# Side-chain recognition between a minibinder and RatA

The target is the bacterial ribosome association toxin RatA.

Target sequence: MTEVHKTALVLHTAEQMFDLINDVARYPDFVPWCSKVEVKHDTADSIEATLYVSKAGLNYHFTTRNSKKRPVYMDMALVEGPFSAFSAVWTLTPLSDEACKVEFSMRFDFSGKLASFAMGKVFNSVATTMVDVFVQRADELYGSGF

Starting binder sequence: MKKRIKRILRRARLYLRLHRKYYKPNDDVFYFGSPDGSTPIQYMPAKKIDKILKKLIKKYEKKL

Folding the sequences together gives this model.
């Protein structure tokens, strides 16, 4: 079982950060490991999508159903994929009218006999950079405020 | 001219105030980049973030 916890204090609103995280269809434009996304379902309180991972010569995909409440959280549950365990949560805490705390927590374990060690290492790299890619994208889109 | 400097100072002071309120210096590693871009975005200890922001504020206060 691998556990990842990452945090950032950002001078972007919780709404801005949530909207980036929720816009899964745009991930291939700026998330290096994400080659494709198929959105199956998108409502105010739920989004289901298949994310395609391409990194270090490995390719796989997984489908999550995310329970969400803008701008506070996104709770990601596995629908289908090569995991024996998977859960992830984004938590956003407004700190002012221009700043928030962004937290990402994930637990996962790969299933199956083949290459699960290599897939685990690749996905650990994916998981530990989740906050990075969204903070960088927010700076590109909303400005660093300068 | 001074408009950019005032914006950098306001955001640096805001970040430092919030940082000190919510995080201890010896605790977690945070993803951070300085408001004027002089420190690239990277993971670093909370204590280092505090130090960088203090230096940046002092630097830009002299330019006002």
């Amino acid at each position: 079982m691998t556990e990842v916890h990452k945090t950032a204090l950002v001078l972007h609103t919780a709404e801005q950060m949530f909207d980036l995280i929720n816009d899964v269809a745009r991930y291939p434009d700026f998330v290096p490991w994400c080659s494709k996304v198929e959105v199956k379902h998108d409502t105010a309180d739920s989004i289901e999508a298949t994310l395609y991972v391409s990194k270090a010569g490995l390719n796989y995909h997984f489908t999550t159903r995310n329970s969400k409440k803008r701008p506070v959280y996104m709770d990601m549950a596995l629908v289908e994929g090569p995991f024996s365990a998977f859960s992830a949560v984004w938590t956003l805490t407004p700190l002012s009218d221009e700043a928030c705390k962004v937290e990402f927590s994930m637990r996962f374990d790969f299933s199956g006999k083949l290459a699960s060690f290599a897939m685990g290492k690749v996905f650990n790299s994916v998981a530990t950079t989740m906050v990075d890619v969204f903070v960088q994208r927010a700076d590109e889109l909303y400005g660093s405020g300068f | 001219m001074k408009k950019r400097i005032k914006r950098i100072l306001r955001r640096a002071r805001l970040y430092l105030r919030l940082h000190r309120k919510y995080y201890k210096p010896n605790d977690d590693v945070f993803y951070f980049g300085s408001p004027d871009g002089s420190t690239p975005i990277q993971y670093m200890p909370a204590k280092k973030i505090d130090k960088i922001l203090k230096k940046l504020i002092k630097k830009y206060e002299k330019k006002l």

All structures and binding outcomes described here are computed predictions, not measurements.

## The first helix and the target's loops

Round 1 introduces p.Leu14Asn, and the predicted effect on RatA binding is strongly unfavorable. In the starting design, Leu14 projects from the binder's first helix against target Leu11 and Glu98. With asparagine there, the binder cannot be placed reliably on the target. A polar amide is probably a poor substitute for leucine beside a nonpolar target residue. The starting design remains the parent, the design from which the next variant is made.

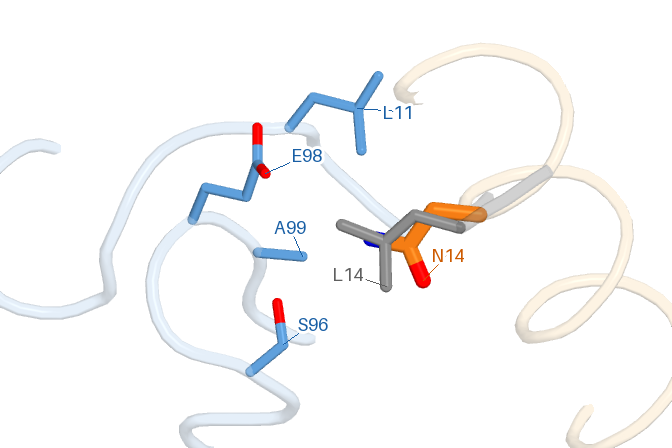
The p.Leu14Asn swap, with the old side chain in gray, the new one in orange, and target Leu11, Ser96, Glu98 and Ala99 in blue. Throughout, dashed lines are the polar contacts of just the one model drawn; the text counts only contacts that most of the models share.

When p.Arg11Phe is introduced in round 2, the predicted verdict for binding is severe impairment. Binder Arg11 forms a salt bridge with target Glu98, donates hydrogen bonds to the target backbone at Leu11 and Ser144, and lies against Leu11, Gly145 and Phe146. The variant has no dependable bound arrangement, perhaps because a rigid, nonpolar ring can supply none of the polar links. The swap is dropped.

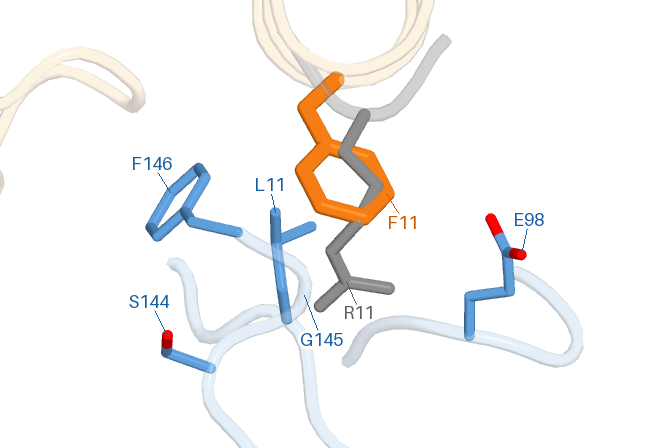
The p.Arg11Phe swap with target Leu11, Glu98, Ser144, Gly145 and Phe146.

## Around target Leu9, Phe146 and Glu98

In round 3, the p.His19Leu swap greatly boosts predicted affinity for RatA. Histidine at this helix position only grazes target Leu9, whereas leucine settles against it. Binder Ala12 also gains contact with target Phe146, and binder Tyr23 gains hydrogen bonds to target Thr7 and the Ala8 backbone. Meanwhile, binder Phe30 and Tyr31 lose their links to target Thr7, and Tyr31 leaves target Asp132. Removing the ring may let the binder seat itself differently. This variant becomes the parent.

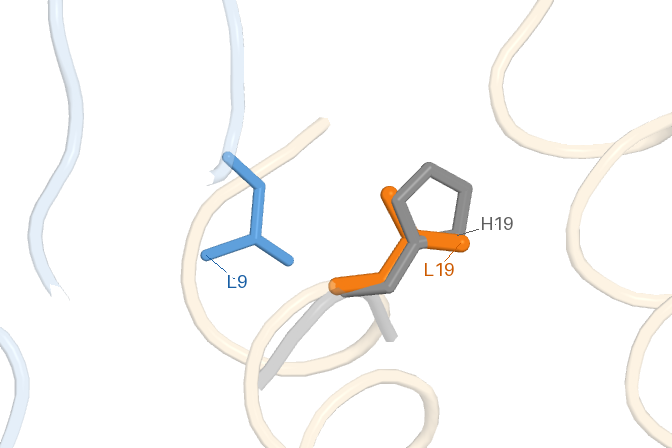
The p.His19Leu swap beside target Leu9.

In round 4, p.Ala12Leu renders the modelled binder no more or less sticky toward RatA. Either helix residue touches target Phe146, but with leucine present, binder Ile8, Tyr31 and Leu53 lose contact with that ring. The larger side chain seems to replace existing packing instead of adding to it, and it is not kept.

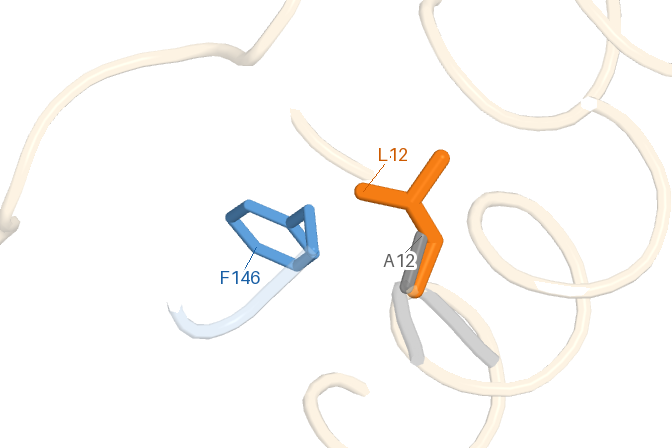
The p.Ala12Leu swap beside target Phe146.

For this binder, p.Tyr15Phe in round 5 is predicted to be binding-neutral. Both aromatic rings reach from the first helix to target Leu9 and Leu11, which suggests that the ring matters more here than the hydroxyl. The parent keeps tyrosine.

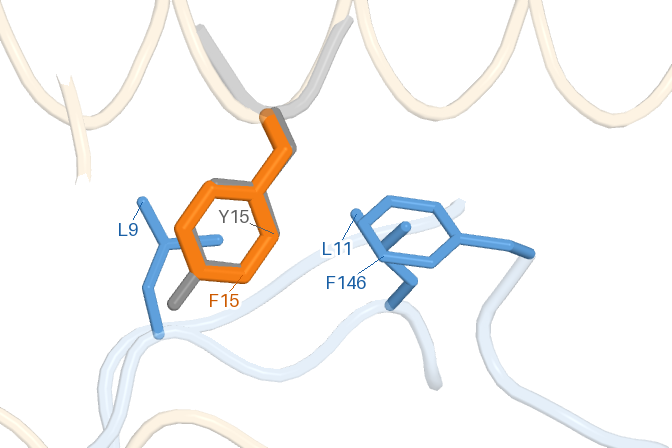
The p.Tyr15Phe swap with target Leu9, Leu11 and Phe146.

Round 6 introduces p.Arg10Tyr, with essentially no predicted effect on binding. The salt bridge from this helix position to target Glu98 gives way to a hydrogen bond and packing against the same glutamate. One way of engaging it apparently compensates for the other, and arginine stays.

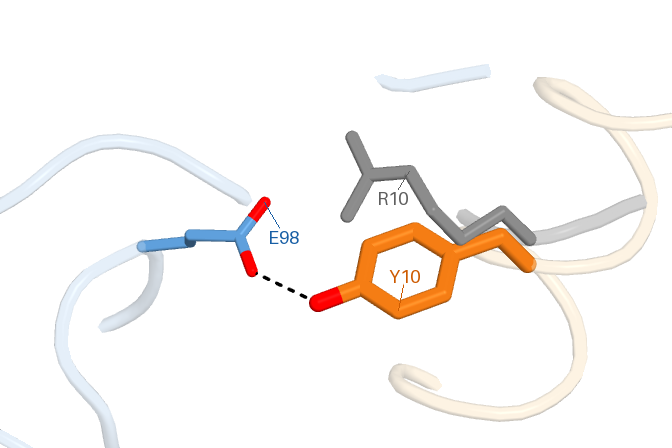
The p.Arg10Tyr swap beside target Glu98.

## The loop after the binder's first strand

When p.Phe32Asn is introduced in round 7, the predicted verdict for binding is improvement. Binder Phe32 rests against target Leu11, Gly145 and Phe146. Asparagine engages the target's helix instead, touching Val135 and forming a hydrogen bond with Asp139. An amide is a natural donor to a carboxylate, and this link may be worth more than packing in an area that other binder residues already cover. The new parent carries p.His19Leu/p.Phe32Asn.

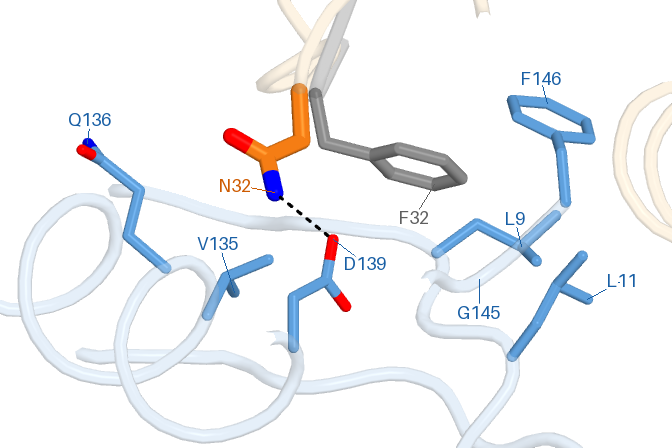
The p.Phe32Asn swap with target residues including Leu11, Val135, Asp139, Gly145 and Phe146.

## Along the face of the first helix

In round 8, the p.Leu19Phe swap compromises predicted affinity for RatA. Phenylalanine still meets target Leu9. Binder Tyr31 loses target Phe146, while binder Arg11 and Val29 pick up target Gly145 and Thr7, respectively. These exchanges do not clearly explain the decline, but the results for histidine and phenylalanine together suggest that a ring fits poorly here. Leu19 is retained.

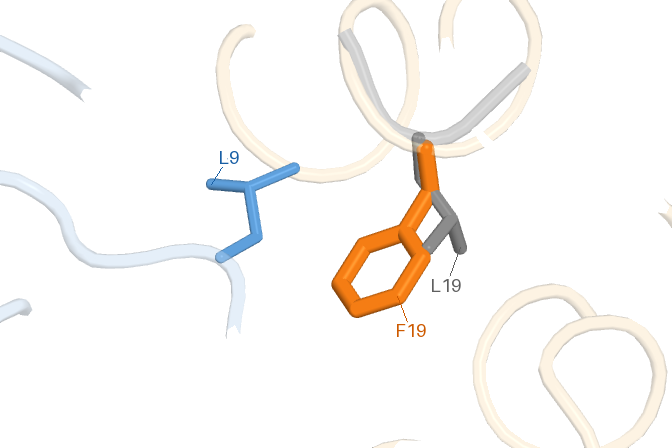
The p.Leu19Phe swap beside target Leu9.

In round 9, p.Arg10Tyr, now made in the Asn32 parent, leaves the modelled binder about as sticky as before. Tyrosine again replaces the salt bridge to target Glu98 with a hydrogen bond and packing, and binder Arg11 gains contact with target Gly145. The charge at position 10 appears dispensable in both backgrounds. The parent is unchanged.

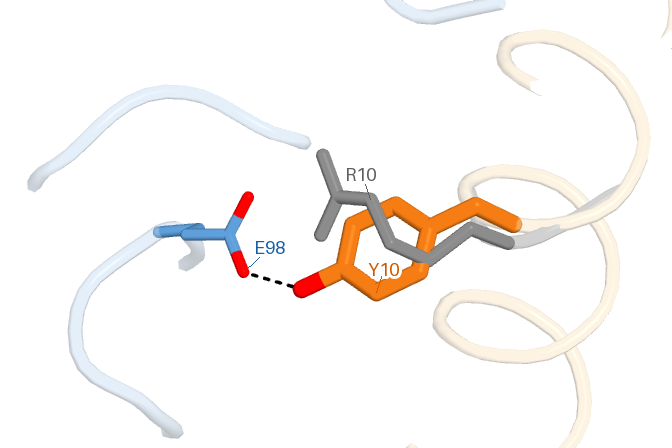
The p.Arg10Tyr swap with target Glu98.

For this binder, p.Tyr22Asn in round 10 is expected to be binding-neutral. Near the end of the first helix, the smaller asparagine still reaches target Leu95, and binder Arg11 adds a contact with target Gly145. A large aromatic surface seems unnecessary here, though the parent keeps Tyr22.

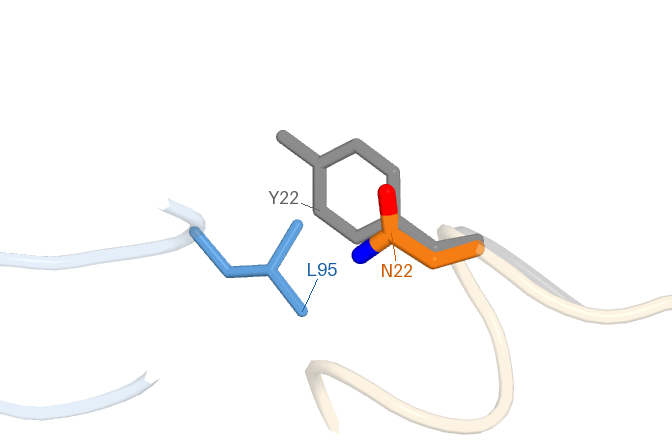
The p.Tyr22Asn swap beside target Leu95.

Round 11 brings p.Ala12Leu into the current parent, with no appreciable effect on predicted binding. Position 12 still touches target Phe146, but binder Leu53 loses that ring and binder Val29 loses target Ala8, while binder Arg11 gains target Gly145. Extra bulk again seems only to redistribute contacts, and alanine stays.

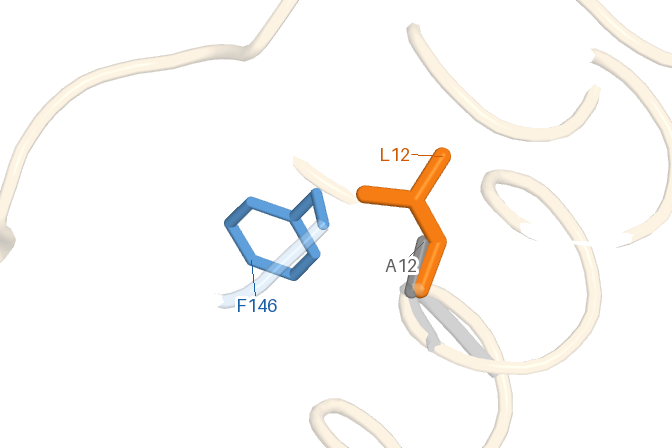
The p.Ala12Leu swap with target Phe146.

## Facing the target's helix

When p.Tyr43Lys is introduced in round 12, the predicted verdict for binding is severe impairment. Tyr43, on the binder's second strand, lies against target Lys6 and Asp132 and forms a hydrogen bond with the aspartate. Lysine finds no lasting partner. Other contacts shift as well: binder Phe30 trades target Val135 for Lys6, and binder Tyr23 loses its hydrogen bond to the backbone of target Ala8.

Although lysine could in principle pair with target Asp132, it lacks the flat surface of a ring and may be repelled by target Lys6. The swap is dropped.

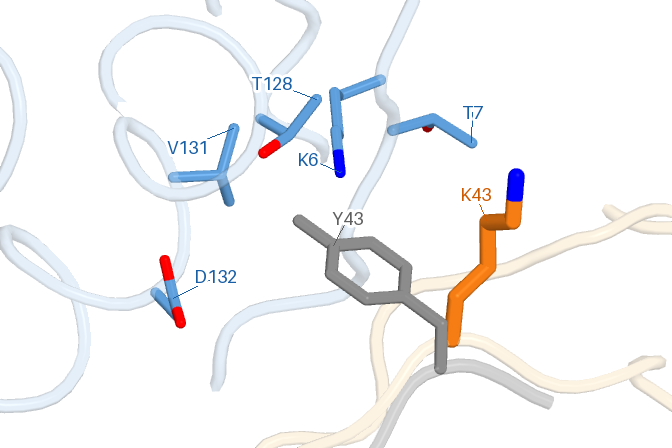
The p.Tyr43Lys swap with target Lys6, Thr7, Thr128, Val131 and Asp132.

In round 13, the p.Ile41His swap spares predicted affinity for RatA. Both residues lean from a binder loop onto target Gln136, so this contact appears to tolerate quite different chemistry. Isoleucine remains in the parent.

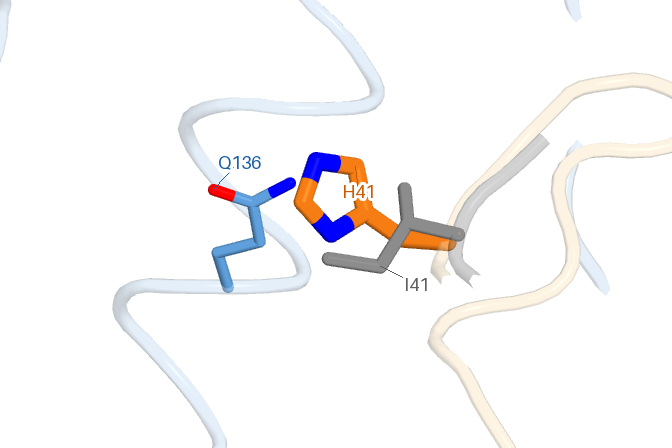
The p.Ile41His swap beside target Gln136.

## Facing the target's strands

In round 14, p.Leu19Asn renders the modelled binder about equally sticky toward RatA. Asparagine makes only glancing contact with target Leu9. Binder Arg7 gains packing on target Phe146 as binder Tyr31 loses it, and binder Val29 reaches target Thr7.

Close hydrophobic contact with target Leu9 is therefore unlikely to be the whole reason for leucine's advantage over histidine. Leucine and asparagine have similar branched shapes, so avoiding a ring better fits all four residues tried. The parent keeps leucine.

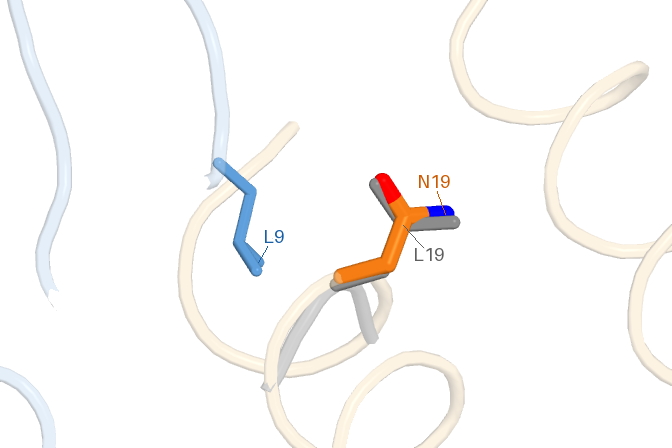
The p.Leu19Asn swap beside target Leu9.

For this binder, p.Tyr22Phe in round 15 is computed to be binding-neutral. Contact with target Leu95 persists without the hydroxyl, and the backbone at position 22 gains a hydrogen bond to target Lys101. The added bond brings no evident benefit, and the swap is not carried forward.

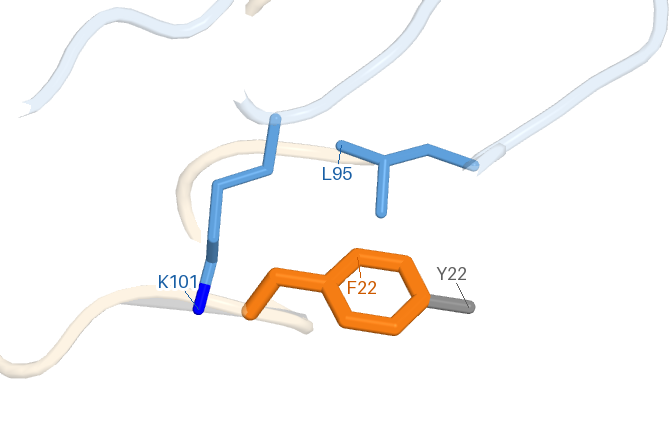
The p.Tyr22Phe swap with target Leu95 and Lys101.

## The target's C-terminal tail

Round 16 introduces p.Arg11Gln, with little or no predicted effect on binding. Glutamine gives up the salt bridge to target Glu98 but still lies against target Leu11 and Phe146. It bonds to the target backbone at Ser144, in place of arginine's bonds at Leu11 and Gly145. Binder Arg7 loses its hydrogen bonds to the tail, binder Tyr15 leaves target Leu11, and binder Leu56 reaches target Phe146.

Set beside round 2, this suggests that position 11 needs a flexible hydrogen-bond donor more than a charge. Arginine stays.

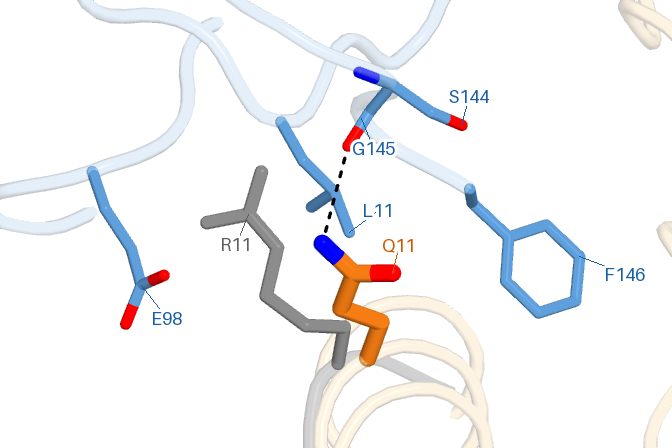
The p.Arg11Gln swap with target Leu11, Glu98, Ser144, Gly145 and Phe146.

When p.Leu53Val is introduced in round 17, the predicted verdict is essentially no change. From the binder's second helix, the shorter valine hardly reaches target Phe146, which leucine contacts. Binder Ala12 also loses that ring and binder Val29 loses target Ala8, while binder Arg11 gains target Gly145. The remaining contacts around the tail probably suffice. The parent retains Leu53.

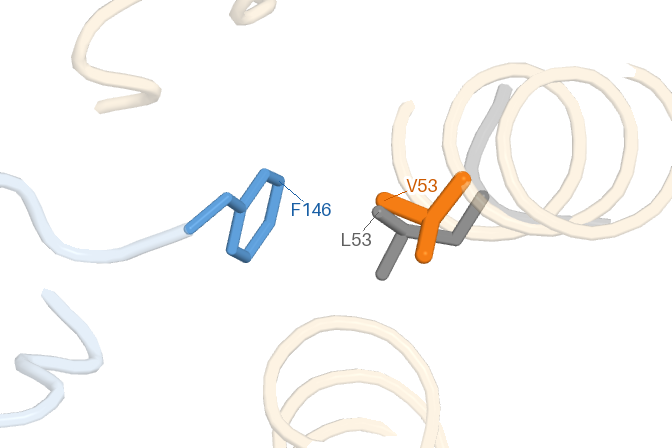
The p.Leu53Val swap beside target Phe146.

## The strand pairing

In round 18, the p.Phe30Leu swap spares predicted affinity for RatA. This residue on the binder's first strand keeps its backbone-to-backbone hydrogen bond with target Thr7 and its packing against target Ala8, Asp132 and Val135, and leucine adds target Val131. Binder Ile41 takes over from Tyr43 in packing against target Asp132. Either hydrophobic side chain appears to fill the site, and the swap is not adopted.

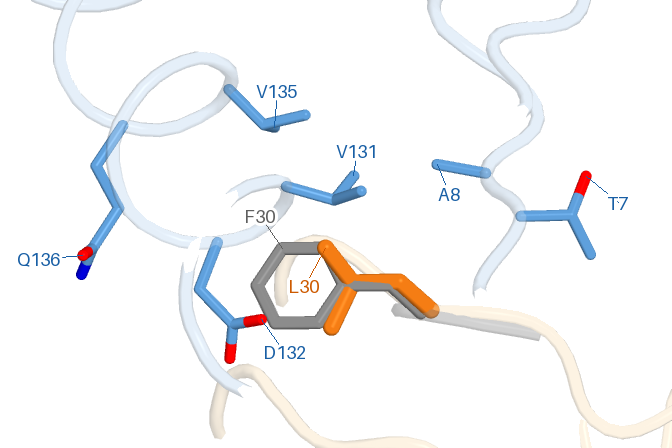
The p.Phe30Leu swap with target Thr7, Ala8, Val131, Asp132, Val135 and Gln136.

## The interface as a whole

The best design of the series carries p.His19Leu/p.Phe32Asn. Its interface is modelled with confidence, and its predicted binding is far better than that of the starting design.

Final binder sequence: MKKRIKRILRRARLYLRLLRKYYKPNDDVFYNGSPDGSTPIQYMPAKKIDKILKKLIKKYEKKL

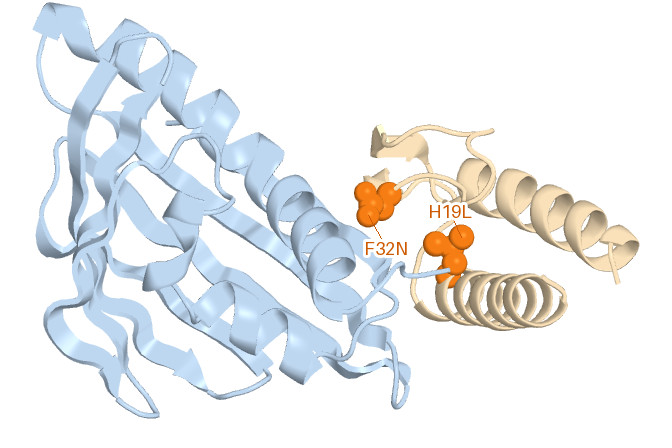
The final complex, with RatA in pale blue, the binder in pale orange, and the side chains that differ from the start as orange spheres.

The predictions favor a binder that lays a helix across target Leu9, Leu11 and Leu95 while holding the tail around Phe146. On that helix, they favor nonpolar leucine at position 14, a flexible donor such as arginine or glutamine at 11, and a compact, ring-free residue such as leucine or asparagine at 19. Toward the target's first strand and its helix, they favor tyrosine at binder position 43, against target Lys6 and Asp132, and asparagine at 32, within reach of target Asp139.

Tyrosine or phenylalanine serves at binder position 15, and phenylalanine or leucine at 30. Positions 10, 12, 22, 41 and 53 tolerate the swaps tried, with no predicted gain from extra bulk or added contacts. The choices that the predictions advise against are asparagine at 14, phenylalanine at 11 or 32, histidine or phenylalanine at 19, and lysine at 43.